Student: The target is a DUF3237 domain-containing protein from Archangium.

Target sequence: MTALPGALGSFEGMGLHPVGRFRIALGEVQTVGSVAQGQRRVSLITGGRVEGPFFTGEVLPGGSDWQLIRGDGVVEIDARFVVQLQEGGLLSVRNQGYRHGPPEVMAALARGEQVPAHAYYFCSVLWFEAPEGRLSWLGKTLVLATGTREGGEVRFEAAAMAHPGGASTKSLDLVRKPVDVPSPSGRGPG

Starting nanobody, numbered sequentially along the chain: QVQLAETGGGLVQPGGARTLSCAASESILNLAAMGWYRQAPGKPRELVAEIIAELAIYYGDSLKGRFTISRDNAANTVNLQMNNLAPEDTALYYCNAKLWESGRIGEYWGQGTQVTVSS

All structures and changes in binding discussed here are predictions, not measurements.

Tell me plainly whether Glu54Asp + Tyr59Asp is predicted to help or harm binding.

Tutor: It harms predicted binding badly. In the starting design, our first template, Glu54 of the binder's CDR2 loop rests against target His17 and makes a backbone hydrogen bond to Ser168, while Tyr59 hydrogen-bonds to target Arg176. The variant has no reliable placement on the target. Aspartate may be too short at either position, but the swaps can't be judged separately.

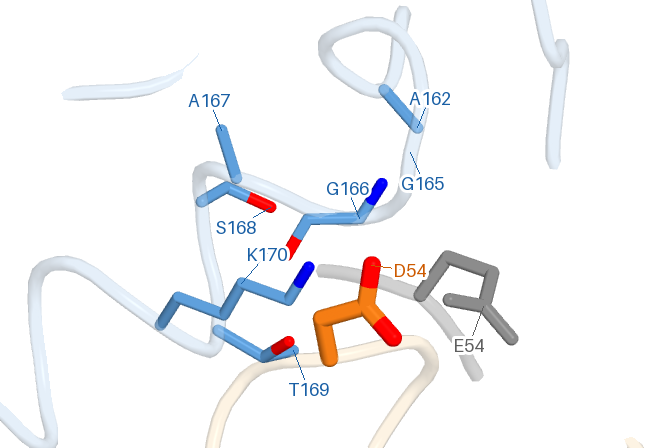
Glu54Asp overlaid on the template's pose near target Ala162, Ala167 and Ser168, with the old side chain gray, the new one orange and target residues blue. Throughout, dashed lines are the polar contacts of just the one model drawn; the discussion ignores those that don't recur across predictions.

Student: Is the Ala56Trp + Tyr58Ser variant predicted to bind more strongly?

Tutor: No, it appears to bind far more weakly. In the template's CDR2, Ala56 sits against target Trp137, and Tyr58 covers target Gly133 and Arg134. No convincing complex emerges after the swaps. Tryptophan could crowd a space that suits a methyl group, and serine gives up a broad aromatic surface.

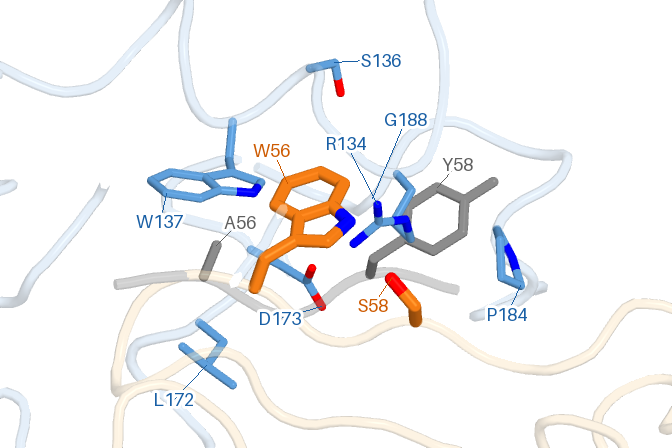
Ala56Trp + Tyr58Ser, with target Arg134, Trp137 and Leu172.

Student: Would the binder be expected to bind better or worse after Glu54Asn?

Tutor: Worse, apparently. Glu54's contacts with target His17 and Ser168 give way to an uncertain binding position. Asparagine is still polar, but shorter and uncharged, so glutamate's reach or charge may matter here.

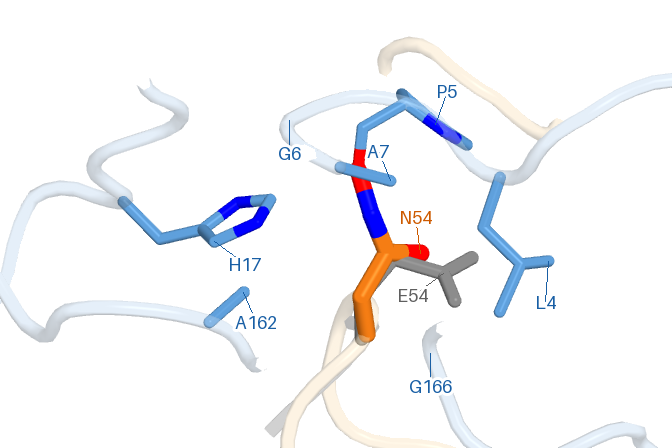
Glu54Asn, with target His17, Ala162 and Gly166.

Student: Categorise the prediction for Ala32Glu + Leu55Phe: affinity-enhancing, affinity-reducing, or affinity-neutral.

Tutor: Affinity-enhancing in the prediction, so this becomes the template. In CDR1, Glu32 keeps alanine's contacts with target Pro53 and Phe54 and adds Pro18. In CDR2, Phe55 keeps leucine's contacts with target His17, Trp137, Ala160 and Ala162, and also reaches Thr141 and Met161. The ring plausibly fills this largely nonpolar patch more completely.

The binder also shifts, giving its Glu50 a salt bridge to target Arg134 but bringing its positive Lys98 near that same arginine. The credit belongs to the swaps as a pair.

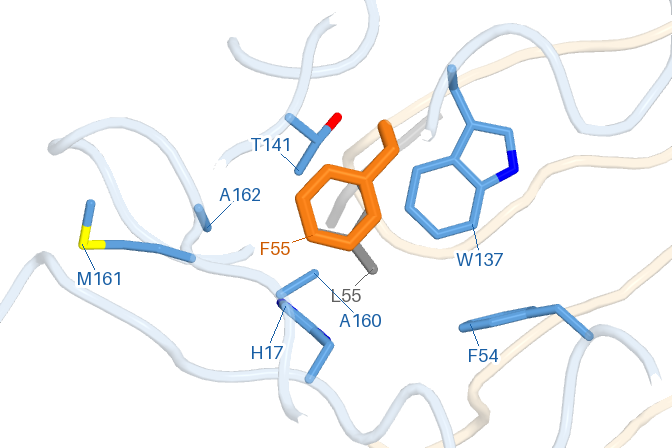
Leu55Phe, with target His17, Trp137, Thr141, Ala160, Met161 and Ala162.

Student: Does Ile51Ala + Glu54Met help or harm, as modelled?

Tutor: It harms modelled binding severely. Binder Ile51 only grazes target Leu172, and alanine loses even that. In this template Glu54 hydrogen-bonds to target His17, whereas methionine leaves the histidine and lies against Ala162 and Ala167.

The binder moves, Lys98 draws away from target Arg134, and the backbone of binder Gly103 bonds to target Arg21, yet these apparent gains don't compensate. Losing the His17 bond may be costly, or Ile51 may support CDR2 from within.

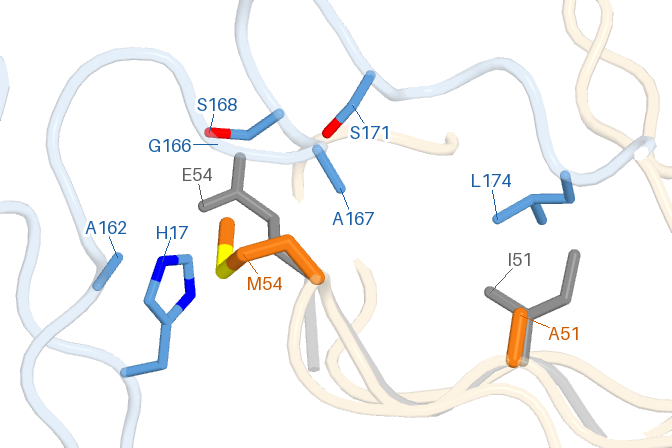
Ile51Ala + Glu54Met, with target His17, Ala162 and Ala167.

Student: Does Phe55Asn give stronger predicted binding?

Tutor: No, it appears much weaker. Phe55 spans the target patch from His17 and Trp137 to Ala162, and with asparagine the binder finds no dependable position. A small polar amide probably can't replace a large hydrophobic face. This swap comes alone, so it is good evidence that position 55 anchors the binder.

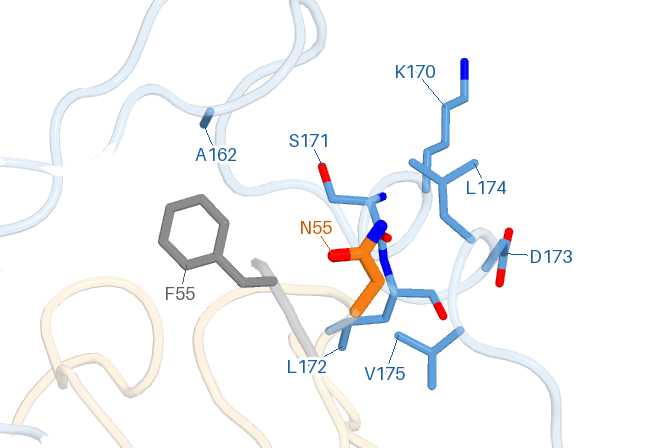
Phe55Asn overlaid on the template's pose, with target Ala162, Leu172 and Val175.

Student: Should we expect better or worse binding after Tyr58Ile + Ile105Thr?

Tutor: Worse, by the prediction. Isoleucine at 58 still touches target Arg134 but loses tyrosine's contact with Gly133. In CDR3, Thr105 keeps isoleucine's contact with target Pro53 and adds a hydrogen bond to the backbone of Gly52, as the binder shifts. A new hydrogen bond need not be a net gain, since polar groups must shed water to form it. The missing ring at 58 could equally be responsible.

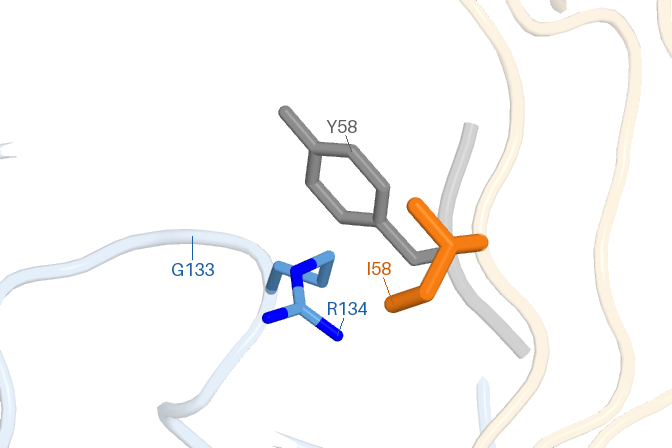
Tyr58Ile, with target Gly133 and Arg134.

Student: Which category of predicted affinity fits Ala53Leu + Glu54Phe?

Tutor: Affinity-reducing, and strongly so in the model. The template's Ala53 and Glu54 both lie against target His17, with the glutamate hydrogen-bonding to it. The variant yields no trustworthy arrangement. Adjacent bulky, nonpolar side chains may crowd the histidine while removing its polar partner.

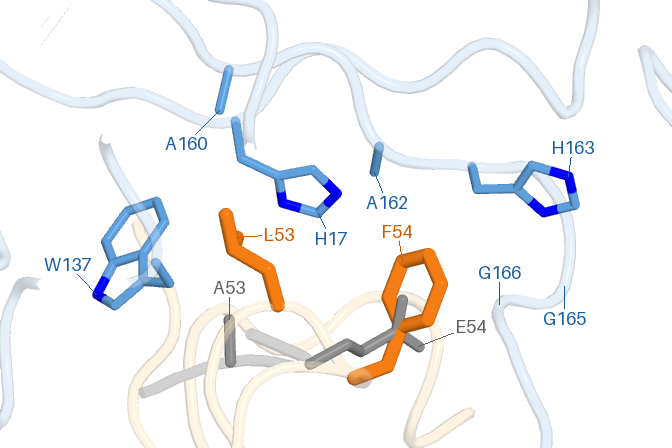
Ala53Leu + Glu54Phe, with target His17, Trp137 and Ala162.

Student: Plainly, is Ile52Val predicted to help or harm?

Tutor: It harms predicted binding a great deal. Binder Ile52 nestles against target Phe54 and Trp137, and valine touches both as well. Binder Lys98 even moves away from the like charge of target Arg134, so the contacts don't explain the loss. Perhaps isoleucine's extra carbon makes a snugger fit against those aromatic rings.

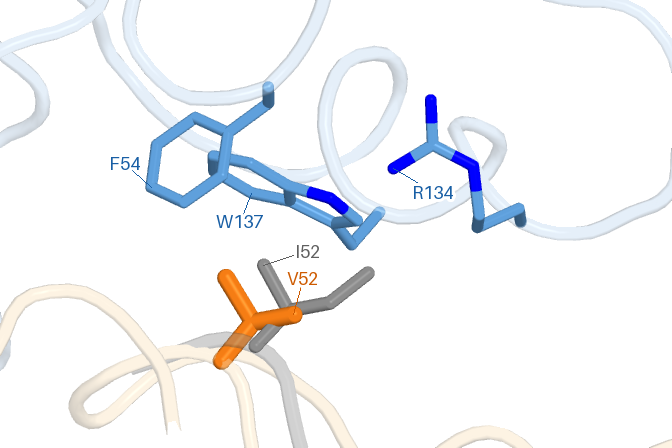
Ile52Val, with target Phe54, Arg134 and Trp137.

Student: Is the Ile105Val variant expected to bind more strongly?

Tutor: Yes, it appears to, and it becomes the template. Ile105 touches target Pro53, while valine touches both Pro53 and Gly52. The binder resettles so that its Glu32 hydrogen-bonds to target His17, its Ala53 meets target Phe54, and its Lys98 rests on target Pro53, away from Arg134. The smaller side chain may let the whole binder seat more closely.

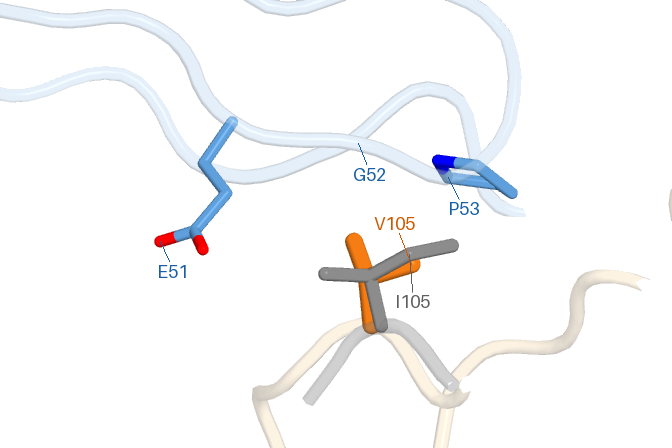
Ile105Val, with target Glu51, Gly52 and Pro53.

Student: Would predicted binding be better or worse after Ala33Leu + Ser102Arg?

Tutor: Better, according to the prediction, and both swaps join the template. In CDR1, Ala33 lies against target Phe54, whereas leucine only brushes Pro53 and Arg134. Position 102 in CDR3 makes no lasting target contact as either serine or arginine. The binder's placement changes, but these contacts don't account for the gain, and neither swap can be singled out.

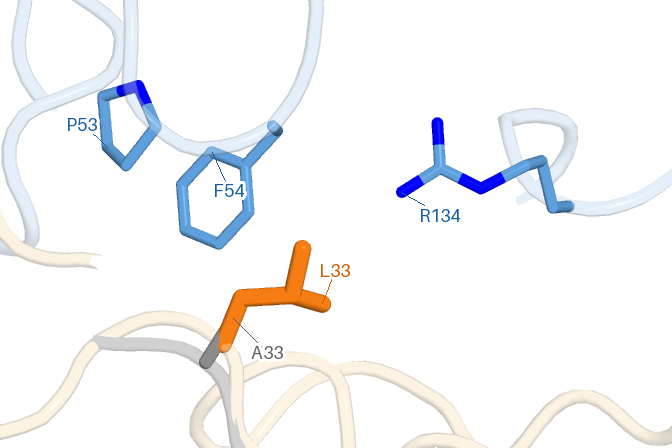
Ala33Leu, with target Pro53, Phe54 and Arg134.

Student: How would you categorise the computed effect of Ala56Phe on affinity?

Tutor: Affinity-reducing, as computed. Phenylalanine keeps alanine's contact with target Trp137 and adds Arg134 and Val175, but the binder shifts. Touching more residues doesn't guarantee a better fit, and the ring may push CDR2 out of its preferred seat. The earlier variant with tryptophan here is consistent with a need for something small.

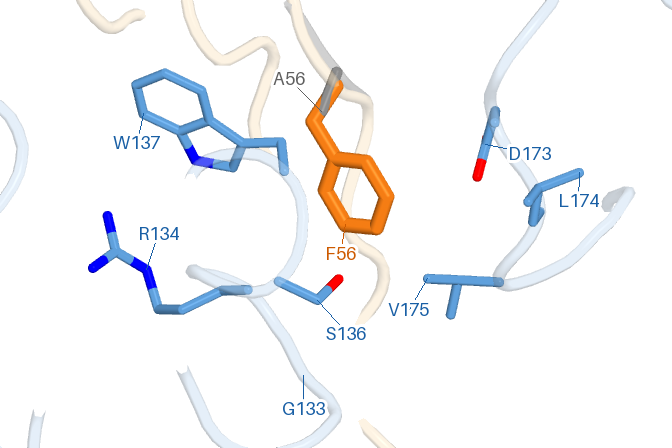
Ala56Phe, with target Arg134, Trp137 and Val175.

Student: Does the model say Ile28Val + Lys98Arg helps or harms?

Tutor: Neither, really: predicted binding is about the same, and the template stays. Position 28 in CDR1 has no consistent target contact before or after. In CDR3, Arg98 keeps lysine's contact with target Pro53 but puts positive charge near Arg134. Binder Glu54 gains a hydrogen bond to target His17, while binder Trp100 loses touch with target Pro53. The gains and losses may simply cancel.

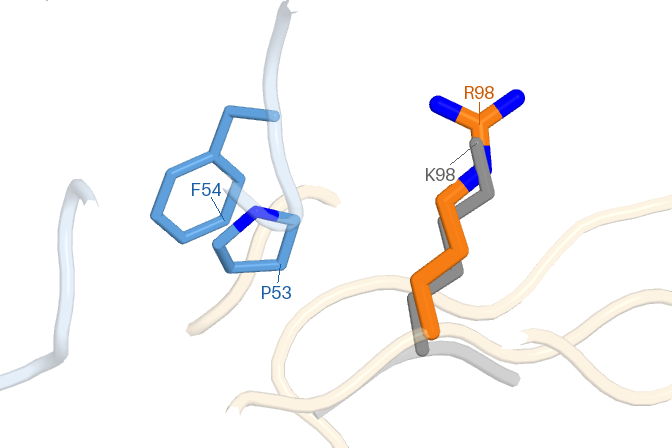
Lys98Arg, with target Pro53 and Phe54.

Student: Is stronger binding predicted for Glu50Pro + Leu99Tyr?

Tutor: No, it appears far weaker. Binder Glu50 supplies the salt bridge to target Arg134, and Leu99 in CDR3 just skims target Pro53. The variant has no credible docked position. Proline removes the negative charge and could distort the strand leading into CDR2, though the larger tyrosine may contribute too.

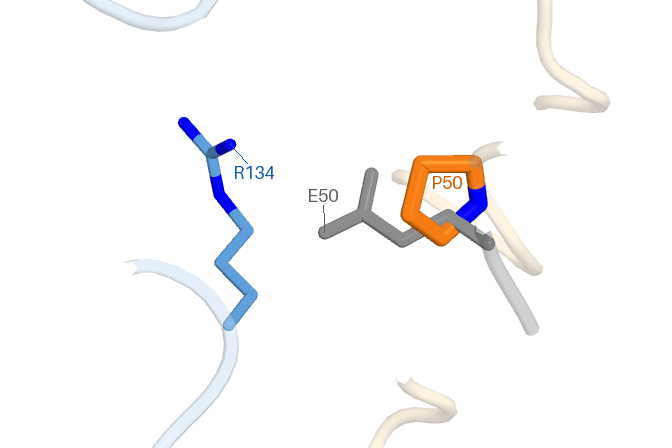
Glu50Pro, with target Arg134.

Student: Is binding expected to be better or worse with Phe55His + Tyr58Arg?

Tutor: Much worse, apparently. The template has Phe55 on the target patch around Trp137 and Ala160, and Tyr58 over target Gly133 and Arg134. After the swaps, the binder's position can't be pinned down. Histidine is smaller and more polar than phenylalanine, and arginine at 58 would face another positive charge. Either could be the cause.

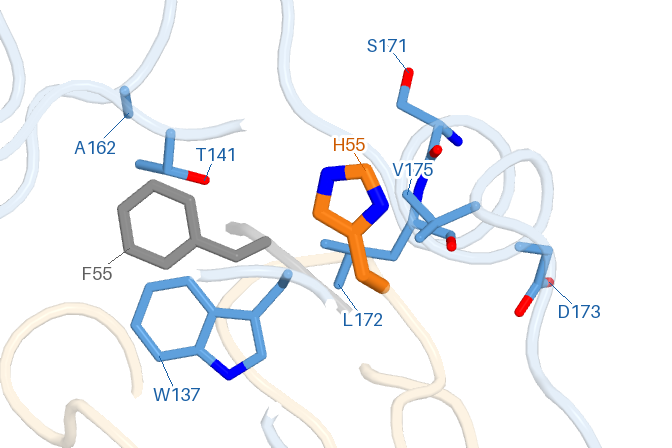
Phe55His overlaid on the template's pose, with target Trp137, Thr141 and Ala162.

Student: Categorise the predicted effect on affinity of Phe55Tyr + Trp100Asn.

Tutor: Affinity-reducing, by a wide predicted margin. Trp100 in CDR3 spreads across target Pro18, Gly20, Arg21, Gly52 and Pro53, a surface asparagine could hardly cover. Tyrosine at 55 keeps the ring but brings a hydroxyl to a mostly nonpolar site. No well-defined complex results, and with both large side chains changed, we can't tell whether tyrosine alone would be tolerated.

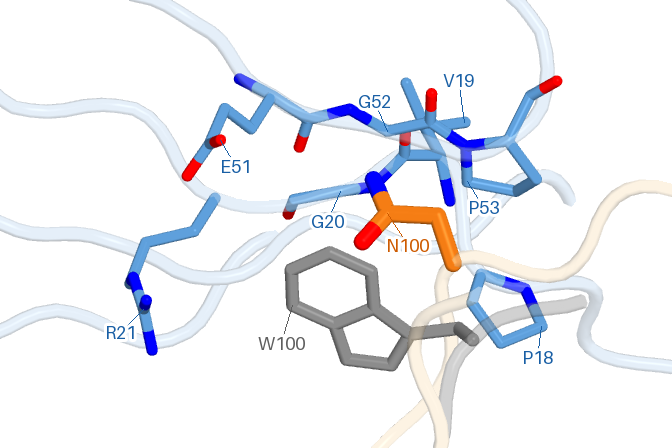
Trp100Asn overlaid on the template's pose, with target Pro18, Gly20, Arg21, Gly52 and Pro53.

Student: Tell me whether Glu32Leu is predicted to help or harm.

Tutor: It harms predicted binding. Leucine touches the same target residues as glutamate, His17, Pro18, Pro53 and Phe54, but cannot hydrogen-bond to His17. The backbone bond from binder Gly103 to target Arg21 also disappears. This suggests that glutamate's polar tip matters even among largely nonpolar neighbours.

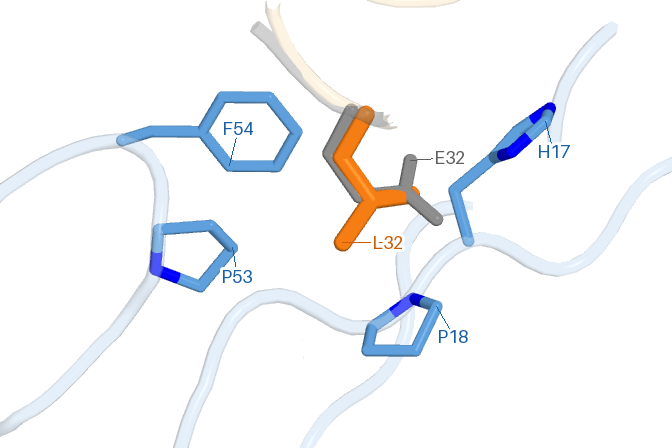
Glu32Leu, with target His17, Pro18, Pro53 and Phe54.

Student: Which design comes out best overall?

Tutor: The template carrying Ala32Glu + Ala33Leu + Leu55Phe + Ser102Arg + Ile105Val. It is predicted to bind far better than the starting design, with a confidently modelled interface.

Final sequence: QVQLAETGGGLVQPGGARTLSCAASESILNLELMGWYRQAPGKPRELVAEIIAEFAIYYGDSLKGRFTISRDNAANTVNLQMNNLAPEDTALYYCNAKLWERGRVGEYWGQGTQVTVSS

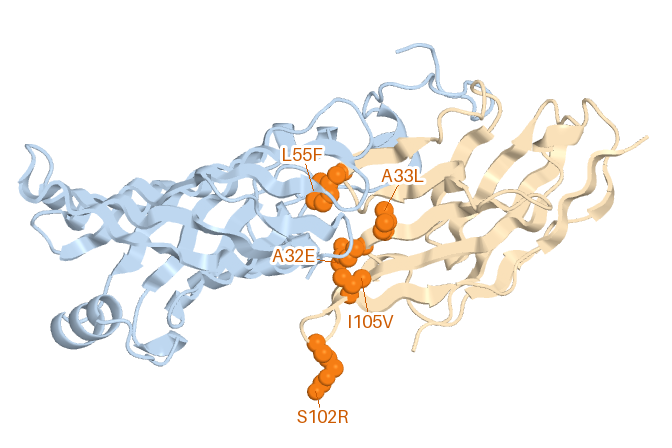
The whole final complex, with the target pale blue, the binder pale orange and the side chains that differ from the start as orange spheres.

Student: So what does this target want from a binder?

Tutor: The predictions favor a hydrophobic centre in CDR2: Phe55 on the target patch formed by His17, Trp137, Thr141 and Ala160 to Ala162, with Ile52 against target Phe54 and Trp137, and a small Ala56 beside Trp137. In CDR3, they favor valine over isoleucine at 105, against target Gly52 and Pro53.

Around that centre, they favor glutamates at binder positions 32 and 54 near target His17, and at 50 opposite target Arg134. The broad rings of the binder's Tyr58, over target Gly133 and Arg134, and Trp100, over the surface from target Pro18 to Pro53, also look worth keeping. The evidence for 50, 58 and 100 comes only from paired swaps, as does that for Leu33 and Arg102, whose roles remain unexplained.

The predictions argue against shortening Ile52, placing a small polar residue at 55, adding bulk at 56, or replacing the glutamates at 32 and 54. More tentatively, they discourage extra positive charge facing target Arg134.